Client: How does the starting design sit on its target, a bacterial glutathione peroxidase?

Target: MDGTPIHLSAFKGKKILLVNTASKCGFTPQLEDLQEMHRKYANQLVIIGFPSNEFAAQDPGSNTEIEGFCKKNYGVDFILSEKINVKKNDLQHPVYRWLTQKTLNQFKNSRVLWNFQKYLISENGELVKIIRPWRSPKCKFILQWLDSK

Starting minibinder: QYIPAKKREKRLEFIFITMDRISDKYPDSEEIKILIDRIVKTMYKLGQSPNDDYYKLKYYQEIERLFKELLRAA

Consultant: The binder's first helix lies across the target's Trp114 and Trp134, with Phe16 touching both, and makes salt bridges to the target's Lys87, Arg111, Arg132 and Arg135. Its second helix covers the target's Gly26, Phe27, Pro29 and Gln30. Every structure and outcome here is computed, not measured. Each variant is built on and compared with the reference, the best design so far.

Client: Does changing the binder's glutamate 13 to alanine retain, exceed or fall short of the starting design's binding?

Consultant: It is predicted to retain it. Glu13 rests on the target's Leu113 and pairs with Arg132, whereas alanine only grazes Leu113 and Trp134. That salt bridge seems dispensable.

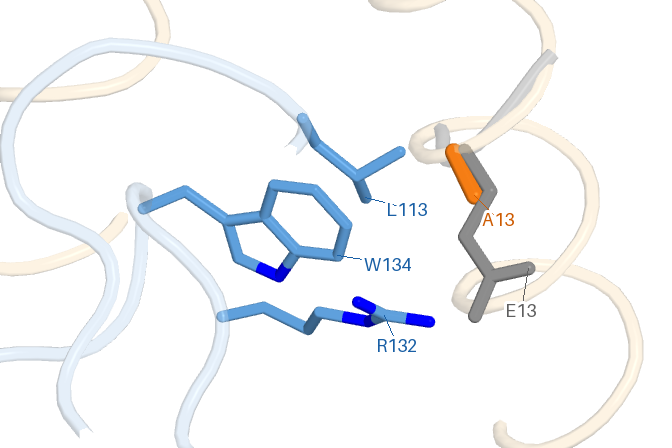
Glutamate 13 to alanine, with the old side chain gray, the new one orange, and the target's Leu113, Arg132 and Trp134 blue. These views use one predicted model apiece and draw its polar contacts as dashes; only those that persist from model to model count as bonds in the text.

Client: Is methionine 43 to alanine a help, a hindrance or neither?

Consultant: A predicted help, giving a new reference. Position 43 keeps the target's Phe27 but releases Trp134, which gains a hydrogen bond from the binder's Glu9 and packing from Glu13. The smaller side chain may let the first helix settle against that ring.

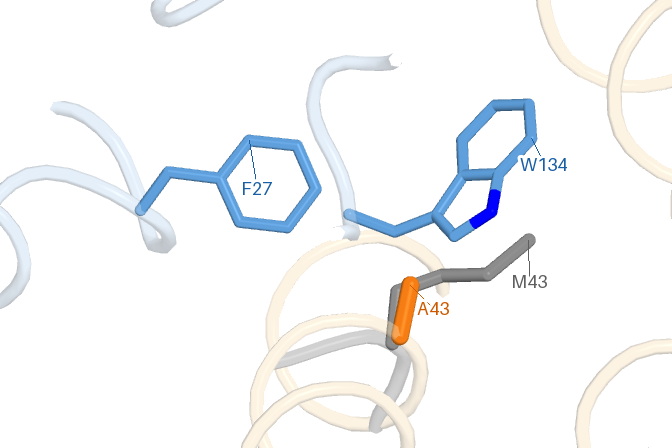
Methionine 43 to alanine, with the target's Phe27 and Trp134.

Client: Does leucine 12 to glutamine reduce affinity?

Consultant: No, predicted affinity seems steady. Glutamine lies against the target's Trp134 as leucine does, although the binder's Glu9 loses its hydrogen bond there.

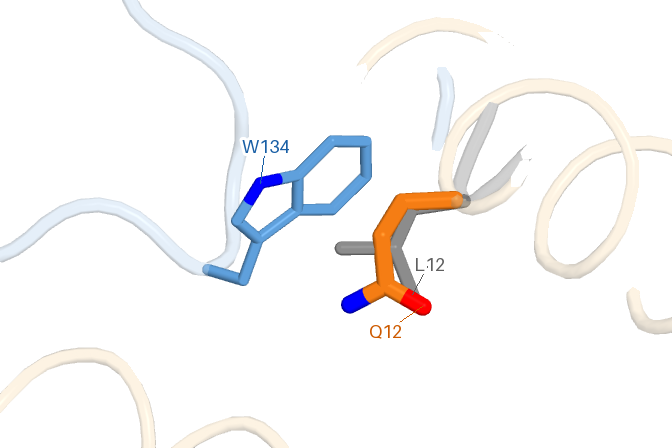
Leucine 12 to glutamine, beside the target's Trp134.

Client: Judge glutamate 13 to methionine: does binding drop?

Consultant: No, it holds steady in the model. Methionine keeps the packing on the target's Leu113, Arg132 and Trp134 without the salt bridge, again suggesting that the charge is optional.

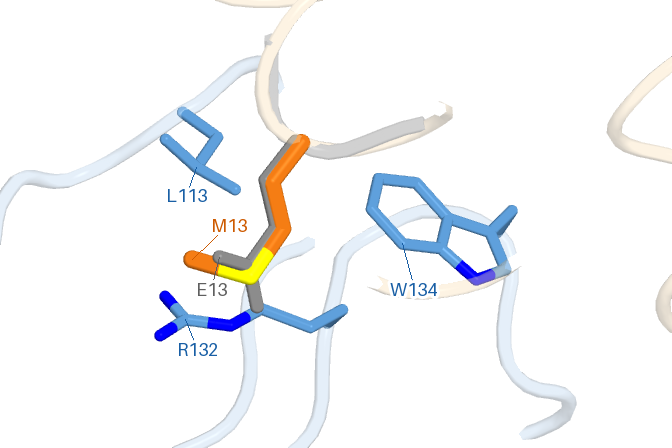
Glutamate 13 to methionine, with the target's Leu113, Arg132 and Trp134.

Client: In what direction, if any, does leucine 12 to histidine move binding?

Consultant: It is expected to stay put. Histidine's ring takes over leucine's contact with the target's Trp134, to no evident advantage.

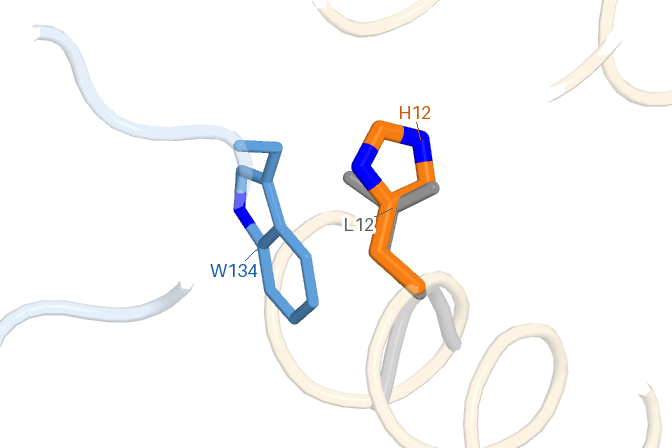
Leucine 12 to histidine, beside the target's Trp134.

Client: What affinity change is expected for leucine 12 to arginine?

Consultant: None to speak of is predicted. Arginine also leans on the target's Trp134, so this contact apparently accepts quite different chemistries. Leu12 stays.

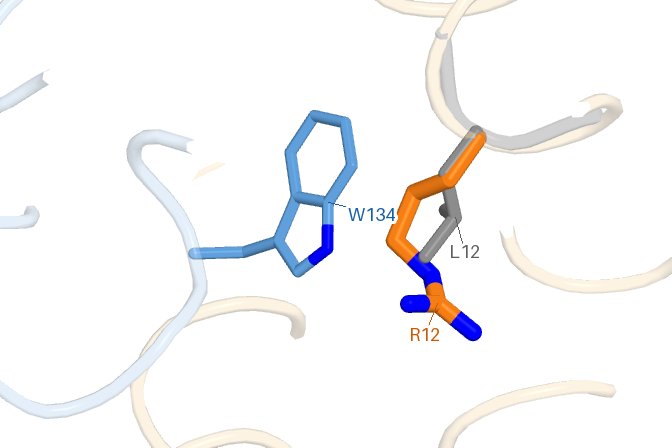
Leucine 12 to arginine, beside the target's Trp134.

Client: How does valine 40 to tyrosine measure up to the reference?

Consultant: Its predicted binding falls far short. Valine nestles against the target's Gly26, Phe27 and Trp114. Tyrosine leaves Gly26 and reaches further, hydrogen bonding to Gln30 and the backbone of Asn115 and Pro133. Meanwhile the binder's Ala43 loses Phe27, and Tyr44 shifts from Pro29 toward Trp134 and Ser136. The bulky ring probably displaces the second helix, outweighing its new bonds.

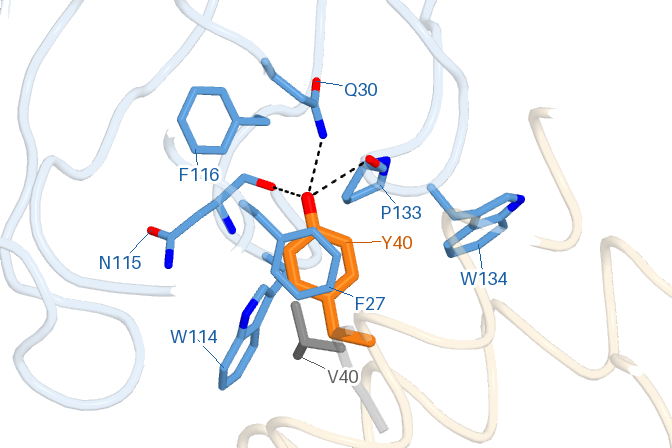
Valine 40 to tyrosine, with target residues including Phe27, Gln30, Trp114, Asn115 and Pro133.

Client: What is your verdict on aspartate 20 to leucine, valine 40 to isoleucine and tyrosine 44 to methionine together?

Consultant: A hindrance to predicted binding. Ile40 and Met44 keep their predecessors' partners, while Leu20 still touches the target's Phe55 and Trp114 but cannot form aspartate's salt bridge with Lys87. The binder's Lys41 also leaves Gly26. The lost charge pair is a plausible cause, though no substitution is isolated.

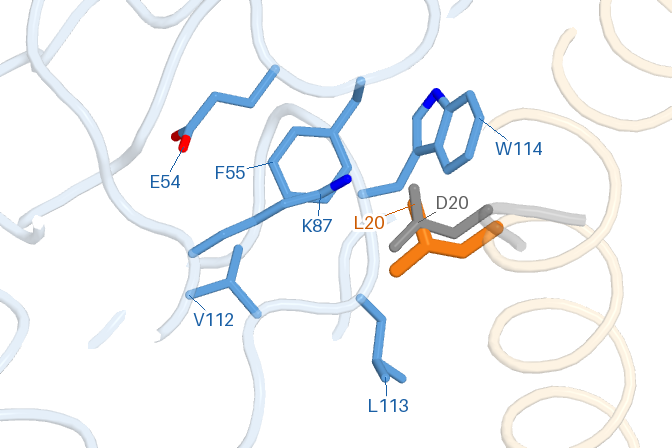
Aspartate 20 to leucine, with target residues including Phe55, Lys87 and Trp114.

Client: Does glutamate 9 to lysine weaken binding?

Consultant: No, the prediction is about level. Glutamate packs and hydrogen bonds on the target's Trp134, while lysine merely brushes it and Arg132. So that bond alone is unlikely to explain the benefit of Ala43.

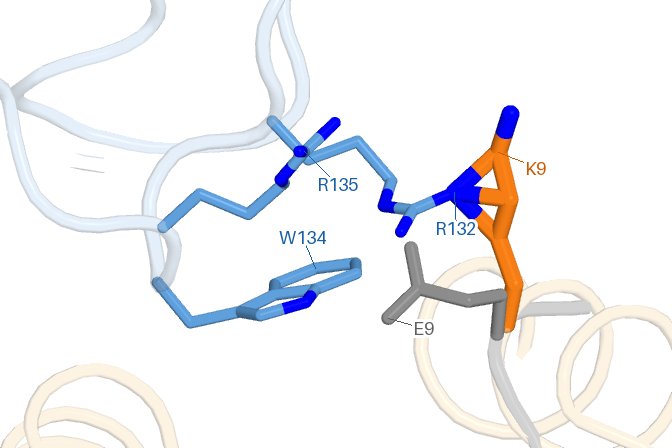
Glutamate 9 to lysine, with the target's Arg132, Trp134 and Arg135.

Client: Does binding drop with valine 40 to glutamate, proline 50 to glutamate and tyrosine 60 to phenylalanine?

Consultant: No, predicted binding climbs, and this becomes the reference. Glu40 trades the target's Phe27 for Cys25 and hydrogen bonds to Gln58, Trp114 and the Gly26 backbone, donors well suited to a carboxylate. The binder's Lys41 loses Gly26. In a binder loop, Glu50 reaches the target's Cys139 and Lys140, bonding to the latter's backbone, where proline has no lasting contact. Position 60, on the third helix, stays off the target. Either glutamate could contribute, but the credit belongs to the set.

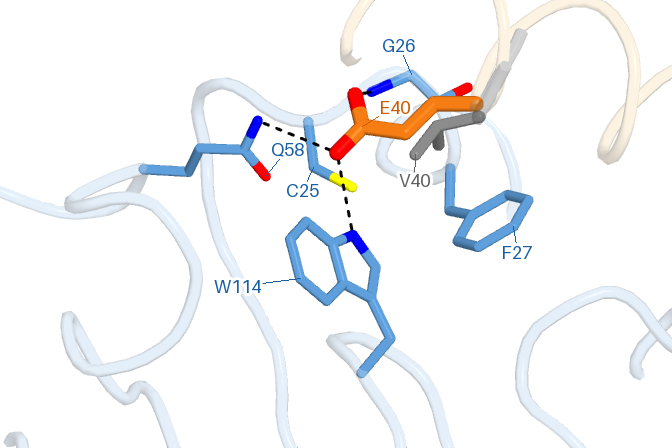
Valine 40 to glutamate, with the target's Cys25, Gly26, Phe27, Gln58 and Trp114.

Client: Which way does glutamate 9 to leucine move binding?

Consultant: Neither way, by prediction. Leucine touches the target's Trp134 without the hydrogen bond, and the binder's Glu13 slips off that ring at no apparent cost.

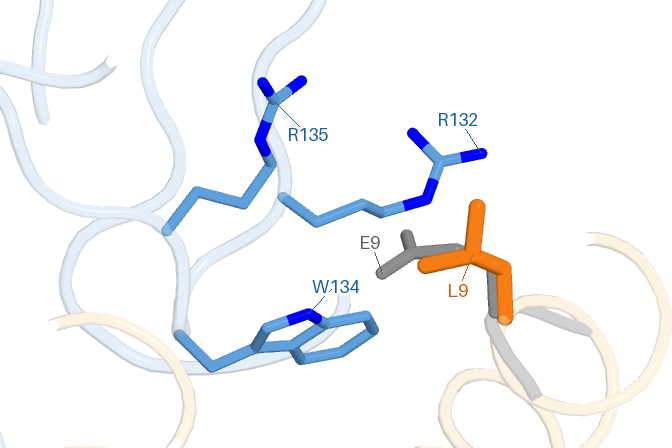
Glutamate 9 to leucine, with the target's Arg132, Trp134 and Arg135.

Client: What is the expected affinity change for phenylalanine 16 to leucine?

Consultant: Essentially none is computed. Leucine keeps both target tryptophans and exchanges Phe27 for Leu113 and Pro133, while the binder's Glu9 loses its hydrogen bond. A nonpolar side chain seems sufficient here, even without a ring.

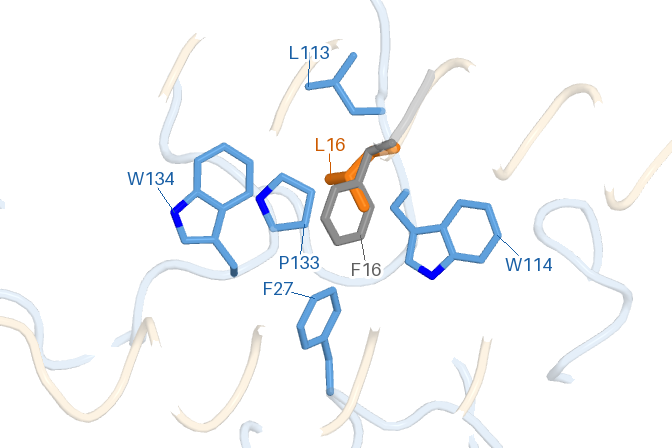
Phenylalanine 16 to leucine, with the target's Phe27, Leu113, Trp114, Pro133 and Trp134.

Client: Does glutamate 9 to aspartate match, exceed or trail the reference?

Consultant: It matches it in predicted binding. The shorter acid scarcely reaches the target's Trp134 and loses the hydrogen bond, another sign that position 9 carries little.

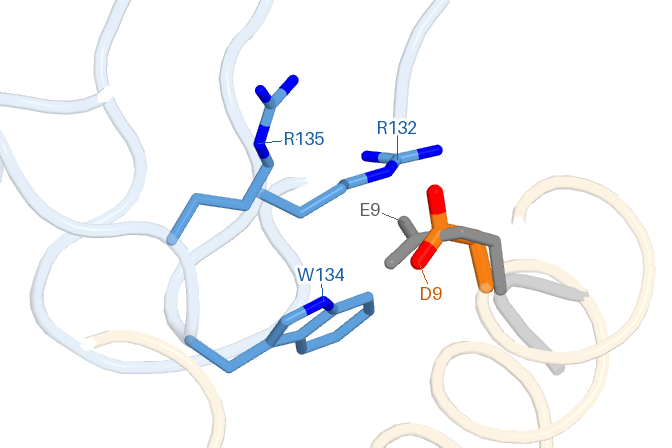
Glutamate 9 to aspartate, with the target's Arg132, Trp134 and Arg135.

Client: Do glutamate 9 to tyrosine, glutamate 40 to lysine and tyrosine 44 to threonine help or hinder?

Consultant: They hinder predicted binding severely. Tyr9 lies on the target's Arg132 and Trp134. Lys40 still bonds to Gln58 but loses the bonds to Gly26 and Trp114, since it cannot accept hydrogen bonds as glutamate does. Thr44 gives up Pro29 and Gln30 and hardly reaches Phe27. Given the tolerance at position 9, I suspect the second-helix substitutions.

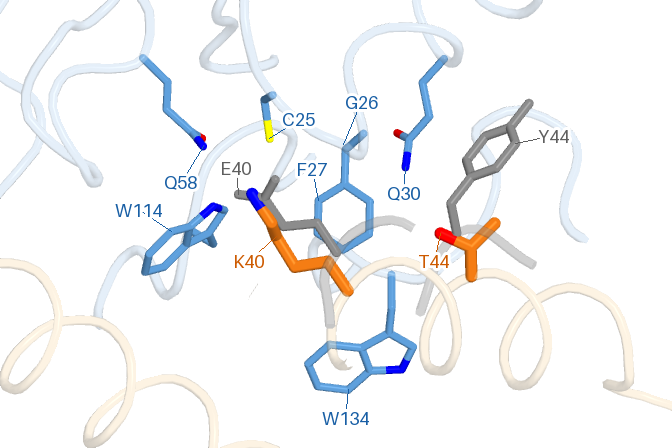
Glutamate 40 to lysine and tyrosine 44 to threonine, with target residues including Gly26, Phe27, Gln58 and Trp114.

Client: Is affinity reduced by glutamate 13 to aspartate, alanine 43 to glycine and tyrosine 44 to phenylalanine?

Consultant: No, computed affinity seems unchanged. Asp13 keeps the salt bridge to the target's Arg132, and Gly43 only skims Phe27 and Trp134. Phe44 covers Phe27, Pro29 and Gln30 as tyrosine does, so the hydroxyl looks unnecessary.

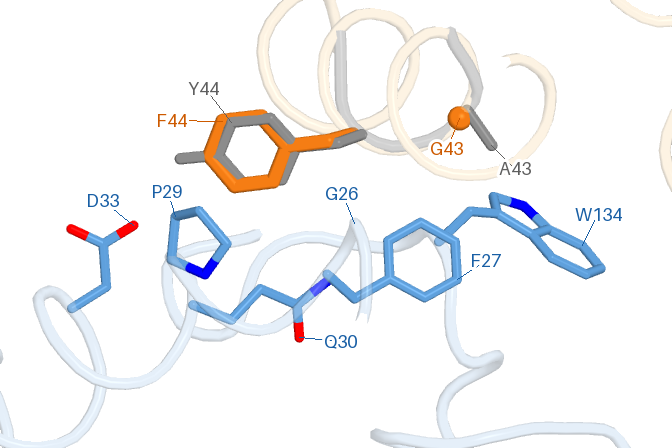
Tyrosine 44 to phenylalanine and alanine 43 to glycine, with target residues including Phe27, Pro29, Gln30 and Trp134.

Client: Judge leucine 12 to aspartate, arginine 21 to alanine and glutamate 40 to leucine: does binding fall?

Consultant: Yes, sharply in the model. Leu40 packs on the target's Gly26, Phe27 and Trp114 but has none of glutamate's hydrogen bonds. Asp12 still touches Trp134, though the binder's Glu9 comes away from it, and Ala21 removes a positive charge near the target's Arg111. Losing the bonds at 40 probably hurts, but the other substitutions may add to it.

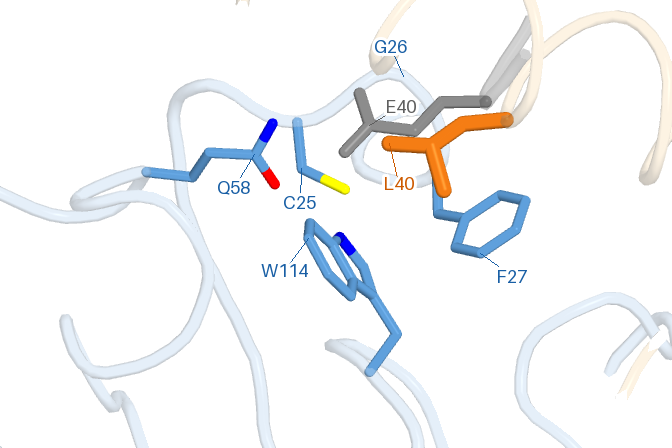
Glutamate 40 to leucine, with the target's Cys25, Gly26, Phe27, Gln58 and Trp114.

Client: Where do glutamate 9 to glutamine, glutamate 40 to glycine and alanine 43 to proline take binding?

Consultant: Steeply downward, by prediction. Gln9 preserves glutamate's contacts, but Gly40 keeps only a backbone hydrogen bond to the target's Gly26, and Pro43 leaves Phe27. The binder's Tyr44 also loses Pro29 and Gln30. Glycine and proline both tend to destabilize helices, so the second helix may be distorted.

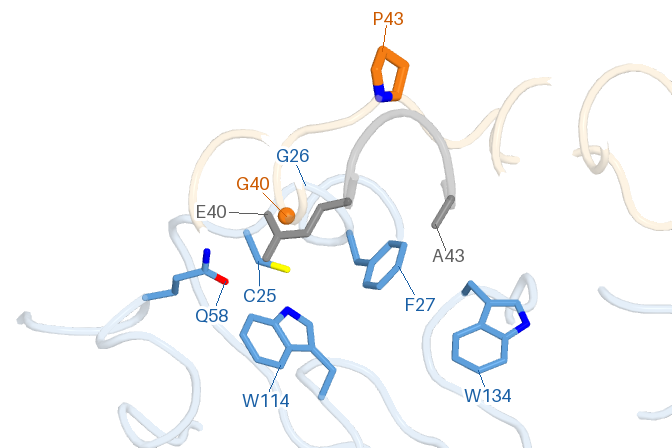
Glutamate 40 to glycine and alanine 43 to proline, with target residues including Gly26, Phe27, Gln58 and Trp114.

Client: What do you expect for phenylalanine 16 to leucine, alanine 43 to phenylalanine and glutamate 50 to proline?

Consultant: A large decrease in predicted affinity. The model finds no reliable placement for the binder, so contacts cannot explain it. Leu16 is tolerated alone and Pro50 appears in earlier references, which makes crowding by Phe43 a reasonable but unproven suspect.

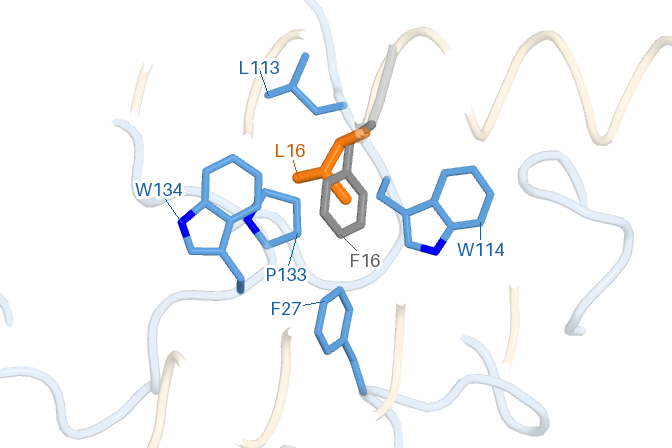
Phenylalanine 16 to leucine, overlaid on the reference's pose, with target residues including Phe27, Trp114 and Trp134.

Client: How do isoleucine 17 to tyrosine, arginine 21 to glutamate and serine 23 to isoleucine compare with the reference?

Consultant: They retain its predicted binding. Tyr17 keeps the target's Arg111 but loses Leu113, and Ile23 meets Ala56 as serine does. Glu21 removes the like-charge clash with Arg111 without gaining a stable contact.

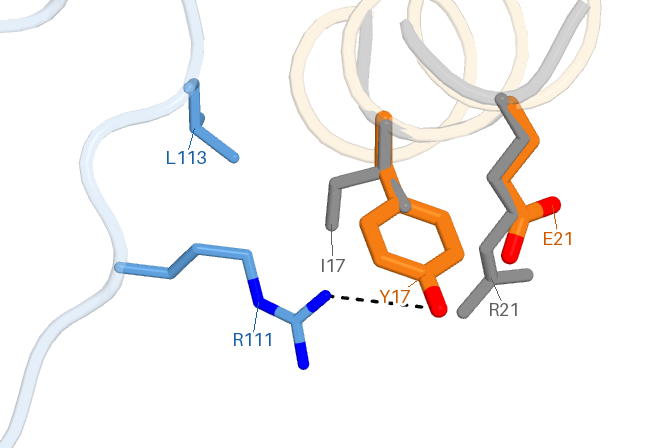
Isoleucine 17 to tyrosine and arginine 21 to glutamate, with the target's Arg111 and Leu113.

Client: Which design is best overall?

Consultant: The one combining methionine 43 to alanine, valine 40 to glutamate, proline 50 to glutamate and tyrosine 60 to phenylalanine. It is predicted to bind better than the start, with a confidently modelled interface.

Final sequence: QYIPAKKREKRLEFIFITMDRISDKYPDSEEIKILIDRIEKTAYKLGQSENDDYYKLKYFQEIERLFKELLRAA

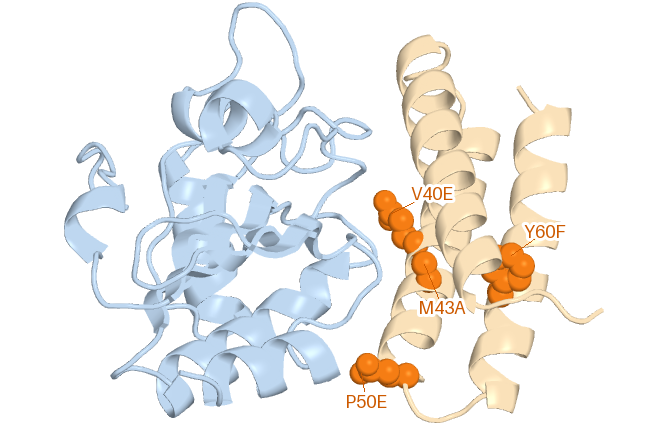
The final complex, with the target pale blue, the binder pale orange and side chains that differ from the start as orange spheres.

Client: What does this target want from a binder?

Consultant: The predictions favor nonpolar cover for its Phe27, Trp114 and Trp134, bordered by well-placed acids. On the binder's second helix, that means glutamate at 40, a small residue at 43 and tyrosine or phenylalanine at 44. On the first, it means phenylalanine or leucine at 16 and probably aspartate at 20, facing the target's Lys87. Glu50 adds a loop contact, though support for these acids comes from combined substitutions. Binder positions 9, 12 and 13 accept varied side chains without gain.

The predictions argue most directly against tyrosine at 40. Less certainly, they disfavor lysine, leucine or glycine there, proline or phenylalanine at 43, and threonine at 44.